Designing an antibody Fv against metallothionein

The starting design is an antibody Fv that the modelling cannot place with confidence on its target, a metallothionein.

The target is: MATCDTCGNDYDKTFTINKAGETGTFDSFECAVHAMAPVCAHCGCRILGHGVEGGGEIYCCAHCARHSGQEGVADRA

The starting Fv is: VH: QVQLVQSGAEVKKPGASVKVSCKAFGYKGKALDIHWVRQAPGQGLEWVGWINMLTGQTRYAQKFQGRVTMTRDTSISTAYMELSRLRSDDTAVYYCARDWFFKGYSLDSWGQGTMVTVSS VL: DIQMTQSPSSVSASVGDRVTIACQASQYISNYLNWYQQRPGKAPQLLIYAADNLESGVPSRFSGSGSGTDFTLTINSLQPEDFATYYCQQGLNLLLTFGGGTKLEIK

Modelled complex:
């Protein structure tokens, strides 16, 4: 039994994610996405795919990065 | 049933800074999303920003960029909002609120509010 | 930024009346529209989330509808405790924005 870090539910089939030195325990991928998915610096959506990085920020797509004035963005994942 | 308890009212002079705290109770998880919303006397609600309590990621409304800093201390389940270079038009009640993941960005629990008064 | 236009800015009504409040988003927000009730001197309280879902403990006389850009809050058979200010809020993305509010007053 472990407690989901997002919803607080006790569950016997939880899983853990270690991402960039941060650890979370979750009862569903939806909860994990809420807690640990990066947020686009322009539109504010949670990013499930690779995203693009520029200027020390992450964006959901090249369009959002360009709208924020970023050029030369990279898919680092 | 999360409960958010905020620090007490503040009176500040123009040019000063204020730091408001928001402590969460009754929440078992570590991944709490905290929003800050303010309301000037007789006015509507204005979103100030957001912090992810687990990762520390923040986003601020453009109006507050450069003047607001949001931080957290996960060991005591507390979020902080600091607003610098205060002006008289920063006089408002400042609320913290939790978004509940399963309801989108809906703010389903609110602190009691912290009155910040900026006057000479 | 997504701008939220709320109308009317105020409504005078009597106990038992039906009241409708409108909210319009400046761009498509699907059903990511929330409604809040704020009584004088109190924090806002979530009333409806995702356009038409009642928050736990909210009376069934409240209902929400709409999708896309146009949304409505309806209060059937107004009660004395319903005289408050109502706000809509888009929750599509993280840069949250609120409508200007609708003050519901006793006639």
């Amino acid at each position: 039994m472990a407690t989901c870090d997002t919803c607080g539910n006790d569950y016997d089939k939880t899983f853990t994610i270690n991402k960039a030195g941060e650890t979370g325990t979750f009862d569903s991928f939806e909860c994990a996405v809420h807690a640990m998915a990066p947020v686009c610096a322009h539109c504010g959506c949670r990013i499930l795919g690779h995203g693009v990085e520029g200027g020390g920020e992450i964006y959901c797509c090249a369009h959002c990065a360009r709208h924020s004035g970023q050029e030369g963005v990279a898919d680092r994942a | 049933q999360v409960q958010l308890v905020q620090s007490g009212a503040e009176v500040k002079k123009p040019g000063a800074s204020v730091k408001v705290s928001c402590k969460a109770f009754g929440y078992k998880g570590k991944a709490l999303d905290i929003h800050w919303v303010r309301q000037a006397p007789g006015q509507g609600l204005e979103w100030v920003g957001w912090i992810n309590m687990l990762t520390g990621q923040t986003r601020y409304a453009q109006k507050f960029q450069g003047r607001v800093t949001m931080t957290r201390d996960t060991s005591i389940s507390t979020a902080y909002m600091e607003l610098s270079r205060l002006r008289s038009d920063d006089t408002a009640v400042y609320y913290c609120a939790r978004d509940w993941f399963f309801k989108g960005y809906s703010l389903d629990s609110w602190g009691q509010g912290t009155m910040v008064t900026v006057s000479s | 930024d997504i701008q939220m236009t709320q109308s009317p800015s105020s409504v005078s009504a009597s106990v038992g009346d039906r009241v409708t409040i409108a909210c319009q988003a400046s761009q498509y927000i699907s059903n990511y529209l929330n409604w809040y009730q704020q009584r004088p001197g109190k924090a806002p309280q979530l009333l409806i989330y995702a356009a038409d879902n009642l928050e736990s403990g909210v009376p069934s006389r409240f209902s929400g509808s709409g999708s896309g850009t146009d949304f409505t809050l309806t209060i059937n058979s107004l009660q004395p405790e319903d005289f408050a200010t109502y706000y809509c809020q888009q929750g599509l993305n993280l840069l949250l924005t609120f409508g200007g509010g609708t003050k519901l007053e006793i006639k």

Every structure here, like every gain, loss or tie, is a computational estimate and not a measurement. H: and L: mark the binder's heavy and light chains, and unprefixed residues are the target's. Numbering runs sequentially along each chain. Each design is made from the best so far, the incumbent.

The first design combines K to N at position H:30, L to D at H:54 and L to Y at L:95, none with known contacts. The prediction suggests that this leaves affinity lower. The pose remains unsettled, so there is no structural explanation.

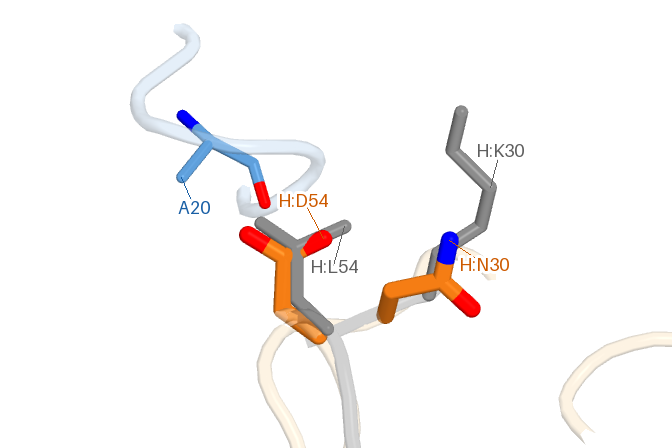
L to D at H:54 and K to N at H:30 with target A20, the old binder overlaid on the new pose (old side chains gray, new orange, target blue). Dashes in these pictures mark polar contacts in a single prediction; some don't hold up in repeat predictions, and the text doesn't count them.

Next is Q to F at position H:57 in CDR-H2, also without known contacts. With it, the modelled complex seems more loosely bound. Again no reliable pose emerges, and the starting design stays.

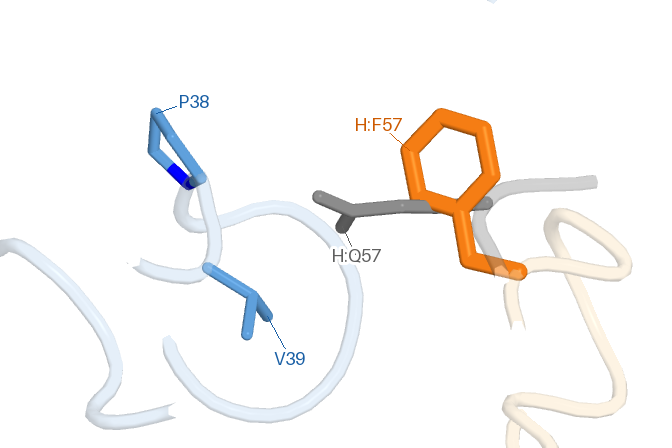
Q to F at H:57, with target P38 and V39.

Now take L to F at both H:54 and L:96, where neither leucine has a defined partner. With these in place, the binder is predicted to outperform the incumbent, and replaces it. A pose appears, with H:F54 against D5, G24, A35 and M36, while L:F96 makes no lasting target contact. Covering that partly hydrophobic patch may help, but the two effects cannot be separated.

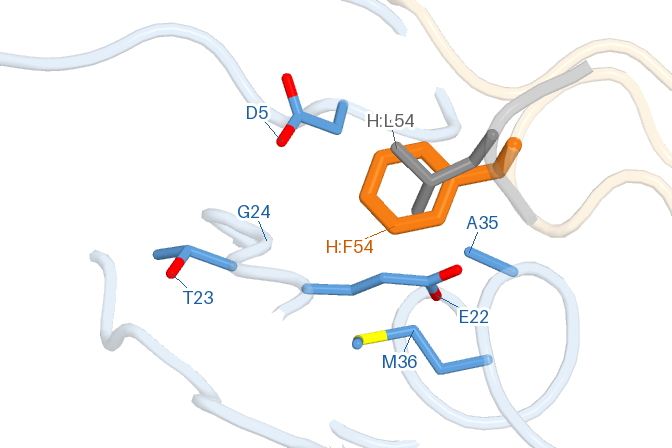
L to F at H:54, with target D5, G24, A35 and M36.

The next design makes D to T at position H:33, F to L at H:54 and F to P at H:101. H:D33 forms a salt bridge with R46, H:F54 covers the patch just described, and H:F101 touches T6, E30, C31 and H34. The substitutions boost predicted affinity and are all carried forward. H:T33 has no stable partner, H:L54 keeps only M36 and H:P101 only H34. H:Q57 also leaves V39, and H:R59 loses its bond to the C40 backbone. However, H:Y27 and the H:K30 backbone gain hydrogen bonds to D5, and H:A31 settles against it. Better seating of CDR-H1 plausibly outweighs the losses.

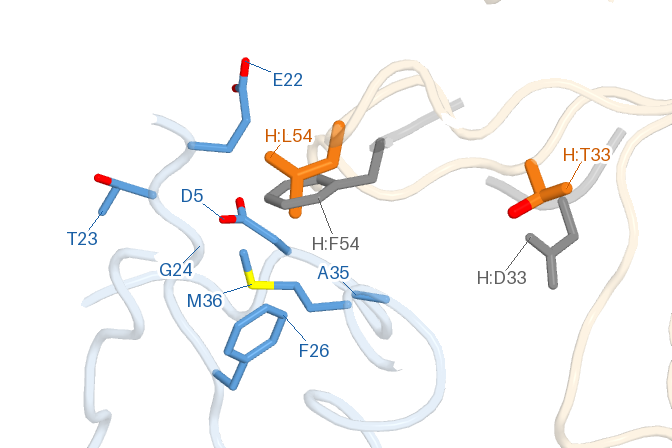
F to L at H:54 and D to T at H:33, with target D5, A35 and M36.

Then come N to W at position H:52, R to Y at H:59 and L to D at L:95. H:N52 hydrogen-bonds to the A35 backbone. H:R59 bonds to the V39 backbone, lies against V39 and A41 and pairs with E57, while L:L95 touches C43 and G44. For this variant, the interface is expected to bind far worse. No dependable pose survives. Added bulk and lost charge pairing are possible causes, but neither is tested alone.

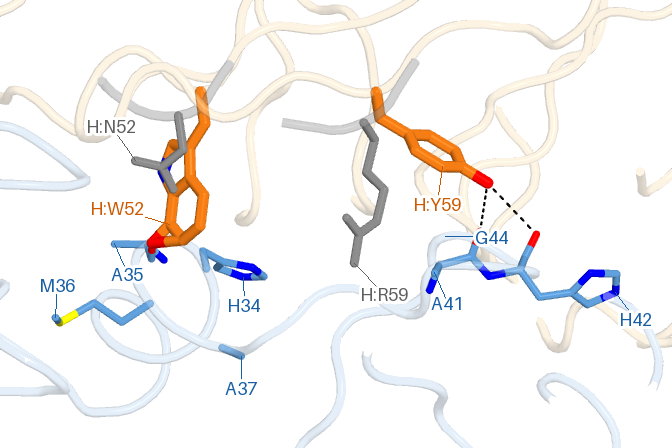
R to Y at H:59 and N to W at H:52, with target A35, M36 and A41.

In CDR-L3, N to S at position L:93 replaces a residue that hydrogen-bonds to the C43 backbone and touches G44. It would seem that this leaves computed affinity higher, so serine joins the incumbent. It keeps the hydrogen bond and drops the G44 contact, suggesting that a shorter polar side chain fits this backbone more comfortably.

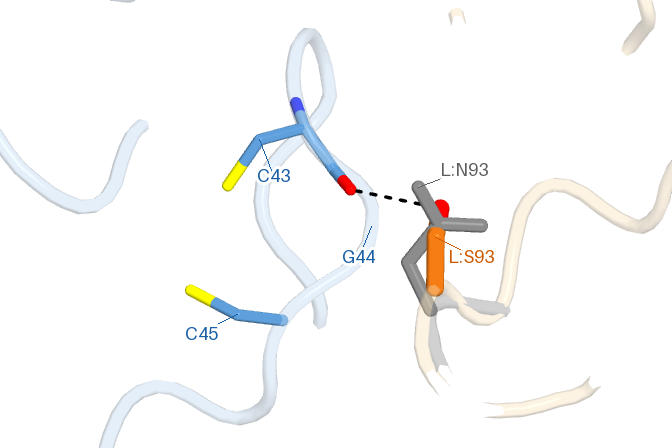
N to S at L:93, with target C43, G44 and C45.

Next door is L to F at position L:94. The leucine rests against V39 and R46 and shares a main-chain hydrogen bond with G44. With phenylalanine, the predicted complex is more loosely bound. Those contacts persist, but H:F102 loses T6 and H34, and the H:K30 backbone loses its bond to the D5 side chain. The larger ring may shift the whole Fv.

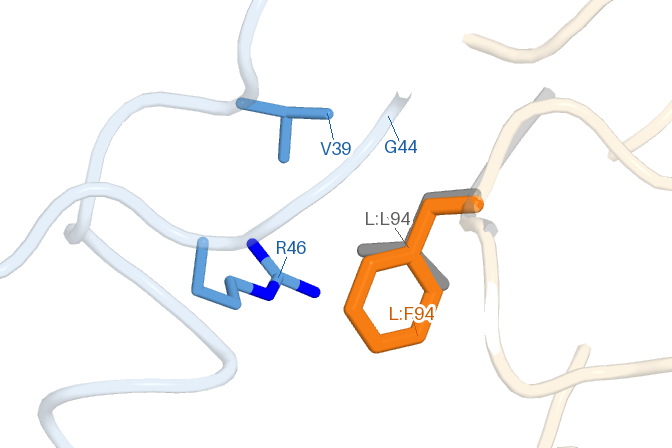
L to F at L:94, with target V39, G44 and R46.

L to P at position L:95 changes a leucine that now sits against G44. With proline in place, the binder is predicted to underperform the incumbent by a wide margin. Proline makes no consistent target contact. H:R59 trades its V39 backbone bond for bonds to C40, A41 and H42, while H:T55 leaves M36 and the same H:K30 bond to D5 goes. Proline's restricted backbone probably reshapes the loop and disturbs the docking.

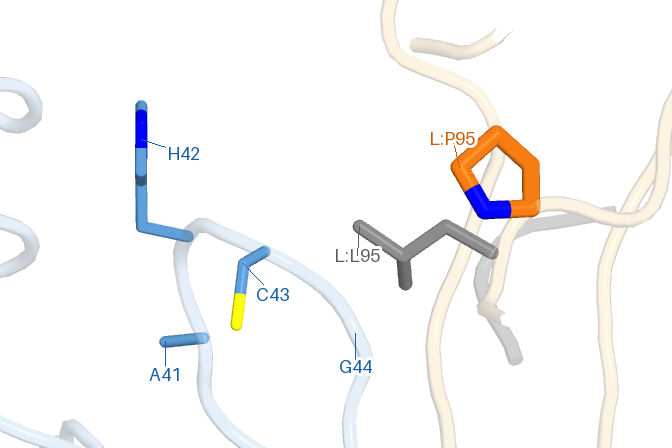
L to P at L:95, with target A41, H42, C43 and G44.

Another design has P to L at position H:101, S to I at L:93 and L to Y at L:95. The old residues contact H34, the C43 backbone and G44, respectively. These substitutions severely compromise predicted affinity. H:L101 reaches E30, C31 and H34, and L:Y95 bonds to the A41 backbone while touching A41, C43 and G44. But L:I93 merely rests on G44, the H:K30 bond to D5 goes, and H:T55 and H:F102 lose M36 and T6, respectively. Extra packing apparently cannot repay what is lost.

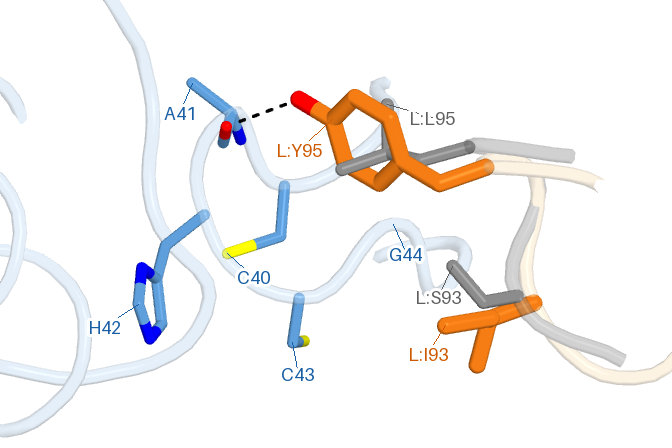
L to Y at L:95 and S to I at L:93, with target A41, C43 and G44.

Consider A to K at position H:31 with L to S at H:54. H:A31 lies against D5 and A35 and shares a main-chain bond with D5, while H:L54 touches M36. For this variant, the modelled interface binds far worse. The pose becomes uncertain. Lysine may not fit the alanine's space, and serine offers methionine little hydrophobic surface, so either could be responsible.

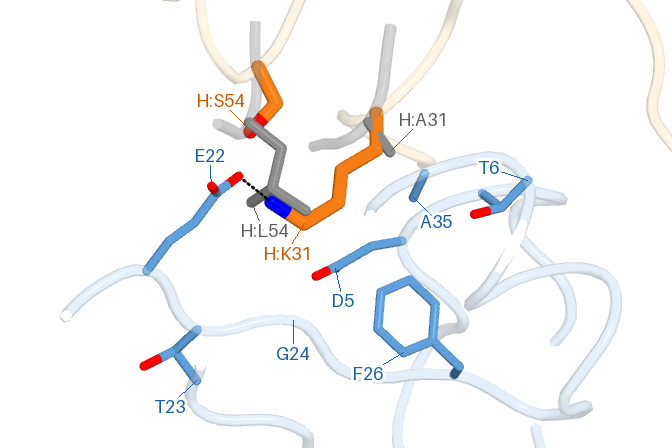
A to K at H:31 and L to S at H:54, with target D5, F26 and A35.

Next are Y to F at position H:27 and R to K at H:59. H:Y27 hydrogen-bonds to the backbone of D5 and T6, and H:R59 engages V39, A41 and E57. The pair appears to leave predicted affinity about where it was, and the incumbent stays. H:F27 now touches C7, while H:K59 retains the packing and the E57 salt bridge. Both positions lose their hydrogen bonds to target backbone, so those seem dispensable or compensated.

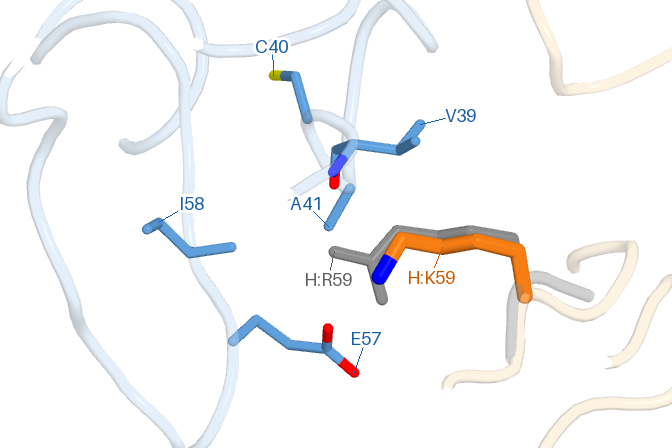
R to K at H:59, with target V39, A41 and E57.

W to H at position H:100 and L to R at L:95 replace residues lying against C7 and G44, respectively. With these, the computed complex seems more loosely bound. L:R95 keeps G44 and bonds to the A41 backbone, but H:H100 has no persistent contact and H:F102 loses T6. Thinner CDR-H3 packing is a plausible cause, though the arginine may contribute.

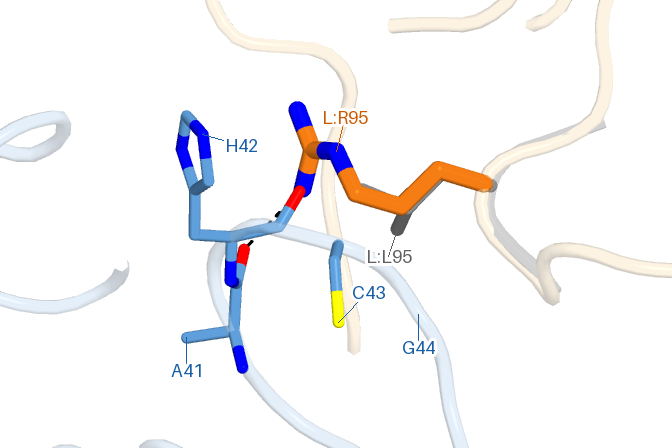
L to R at L:95, with target A41 and G44.

Then we have Y to F at position H:27, G to H at H:29 and W to Y at H:50. H:Y27 bonds to the D5 and T6 backbone, H:G29 just brushes C4 and D5, and H:W50 covers V39. With these in place, the binder is expected to underperform the incumbent. H:H29 spreads along D5 to G8, but H:F27 disengages and H:Y50 only grazes V39. H:K30 exchanges its backbone bond to the D5 side chain for a salt bridge. A displaced CDR-H1 or the smaller ring at H:50 could explain the drop, even though H:Q57 now reaches V39.

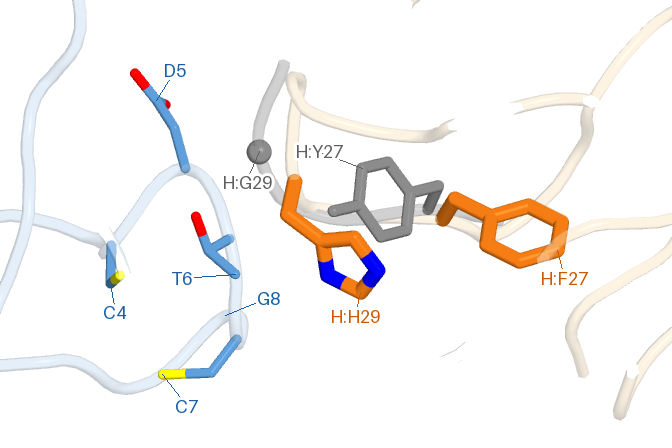
G to H at H:29 and Y to F at H:27, with target C4 through G8.

Another combination is P to F at position H:101, F to R at H:102 and L to I at L:95. H:P101 touches H34, H:F102 sits among T6, E30, C31 and H34, and L:L95 meets G44. The substitutions compromise modelled affinity. H:F101 reaches T6, E30 and H34, and L:I95 spans H42 to G44, but H:R102 only skims C7, E30 and C31, forming no salt bridge. H:K30 and H:A31 also lose some of their hold on D5. A ring at H:101 may be a poor stand-in for one at H:102.

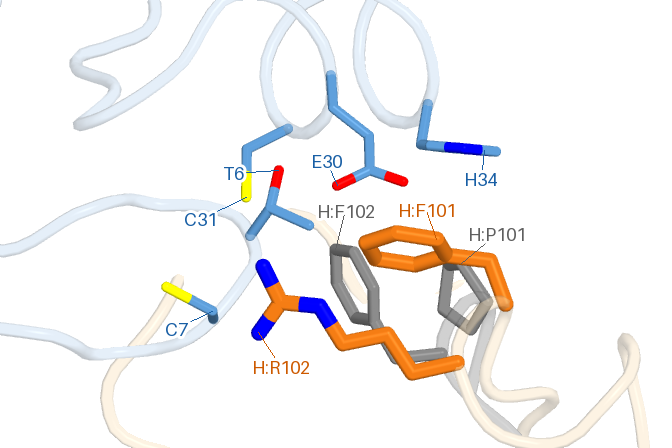
F to R at H:102 and P to F at H:101, with target T6, E30, C31 and H34.

Now take G to K at position H:29, A to R at H:31 and Y to S at H:105. H:G29 and H:A31 lie beside D5, while H:Y105 rests on H34 and hydrogen-bonds to it and R46. For this variant, the interface is predicted to bind far worse. There is no trustworthy pose to inspect. Long basic side chains may crowd CDR-H1 despite the nearby acid, and serine probably lacks tyrosine's reach.

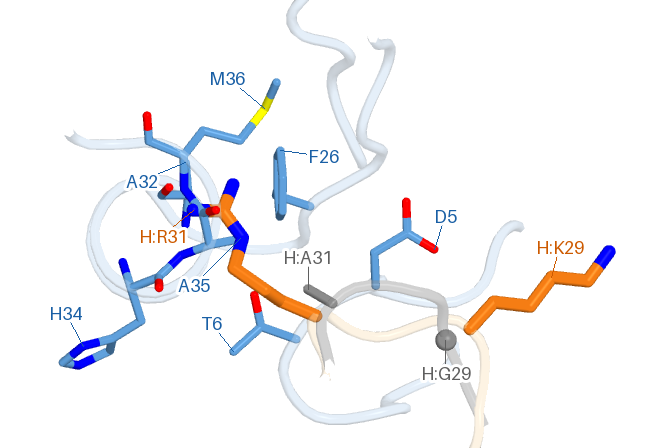
A to R at H:31 and G to K at H:29, overlaid on the incumbent's pose, with target D5, T6 and A35.

The best design overall is therefore the one that adds N to S at L:93 to the earlier D to T at H:33, F to P at H:101 and L to F at L:96, with H:54 back at leucine. It is predicted to bind far better than the start, with moderate confidence in the interface.

Its sequence is: VH: QVQLVQSGAEVKKPGASVKVSCKAFGYKGKALTIHWVRQAPGQGLEWVGWINMLTGQTRYAQKFQGRVTMTRDTSISTAYMELSRLRSDDTAVYYCARDWPFKGYSLDSWGQGTMVTVSS VL: DIQMTQSPSSVSASVGDRVTIACQASQYISNYLNWYQQRPGKAPQLLIYAADNLESGVPSRFSGSGSGTDFTLTINSLQPEDFATYYCQQGLSLLFTFGGGTKLEIK

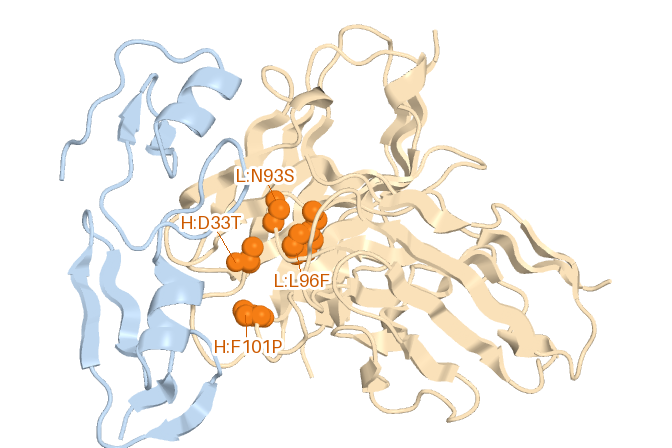
The whole final complex, with the target pale blue, the binder pale orange and side chains that differ from the start as orange spheres.

So what does this target want? The predictions favor a CDR-H1 whose backbone lies close against D5 at H:30 and H:31, with small residues at H:29 and H:31. They favor hydrophobic cover from H:W50 on V39, H:L54 on M36, H:W100 on C7 and H:F102 on the T6 and H34 patch, beside a compact H:P101. Polar support comes from H:N52, H:Y105 and a positive charge at H:59 facing E57, with untested salt bridges from H:K28 to D10 and H:R72 to E22. These heavy-chain preferences are tentative, since the substitutions come in groups.

The cleaner evidence is in CDR-L3, along C43 and G44, where the predictions prefer small, polar serine to asparagine at L:93, leucine to phenylalanine at L:94 and leucine to proline at L:95. They also argue against long basic residues at H:31, and against gaining local contacts at the cost of the bond between the H:K30 backbone and the D5 side chain, whose loss repeatedly accompanies weaker predicted binding.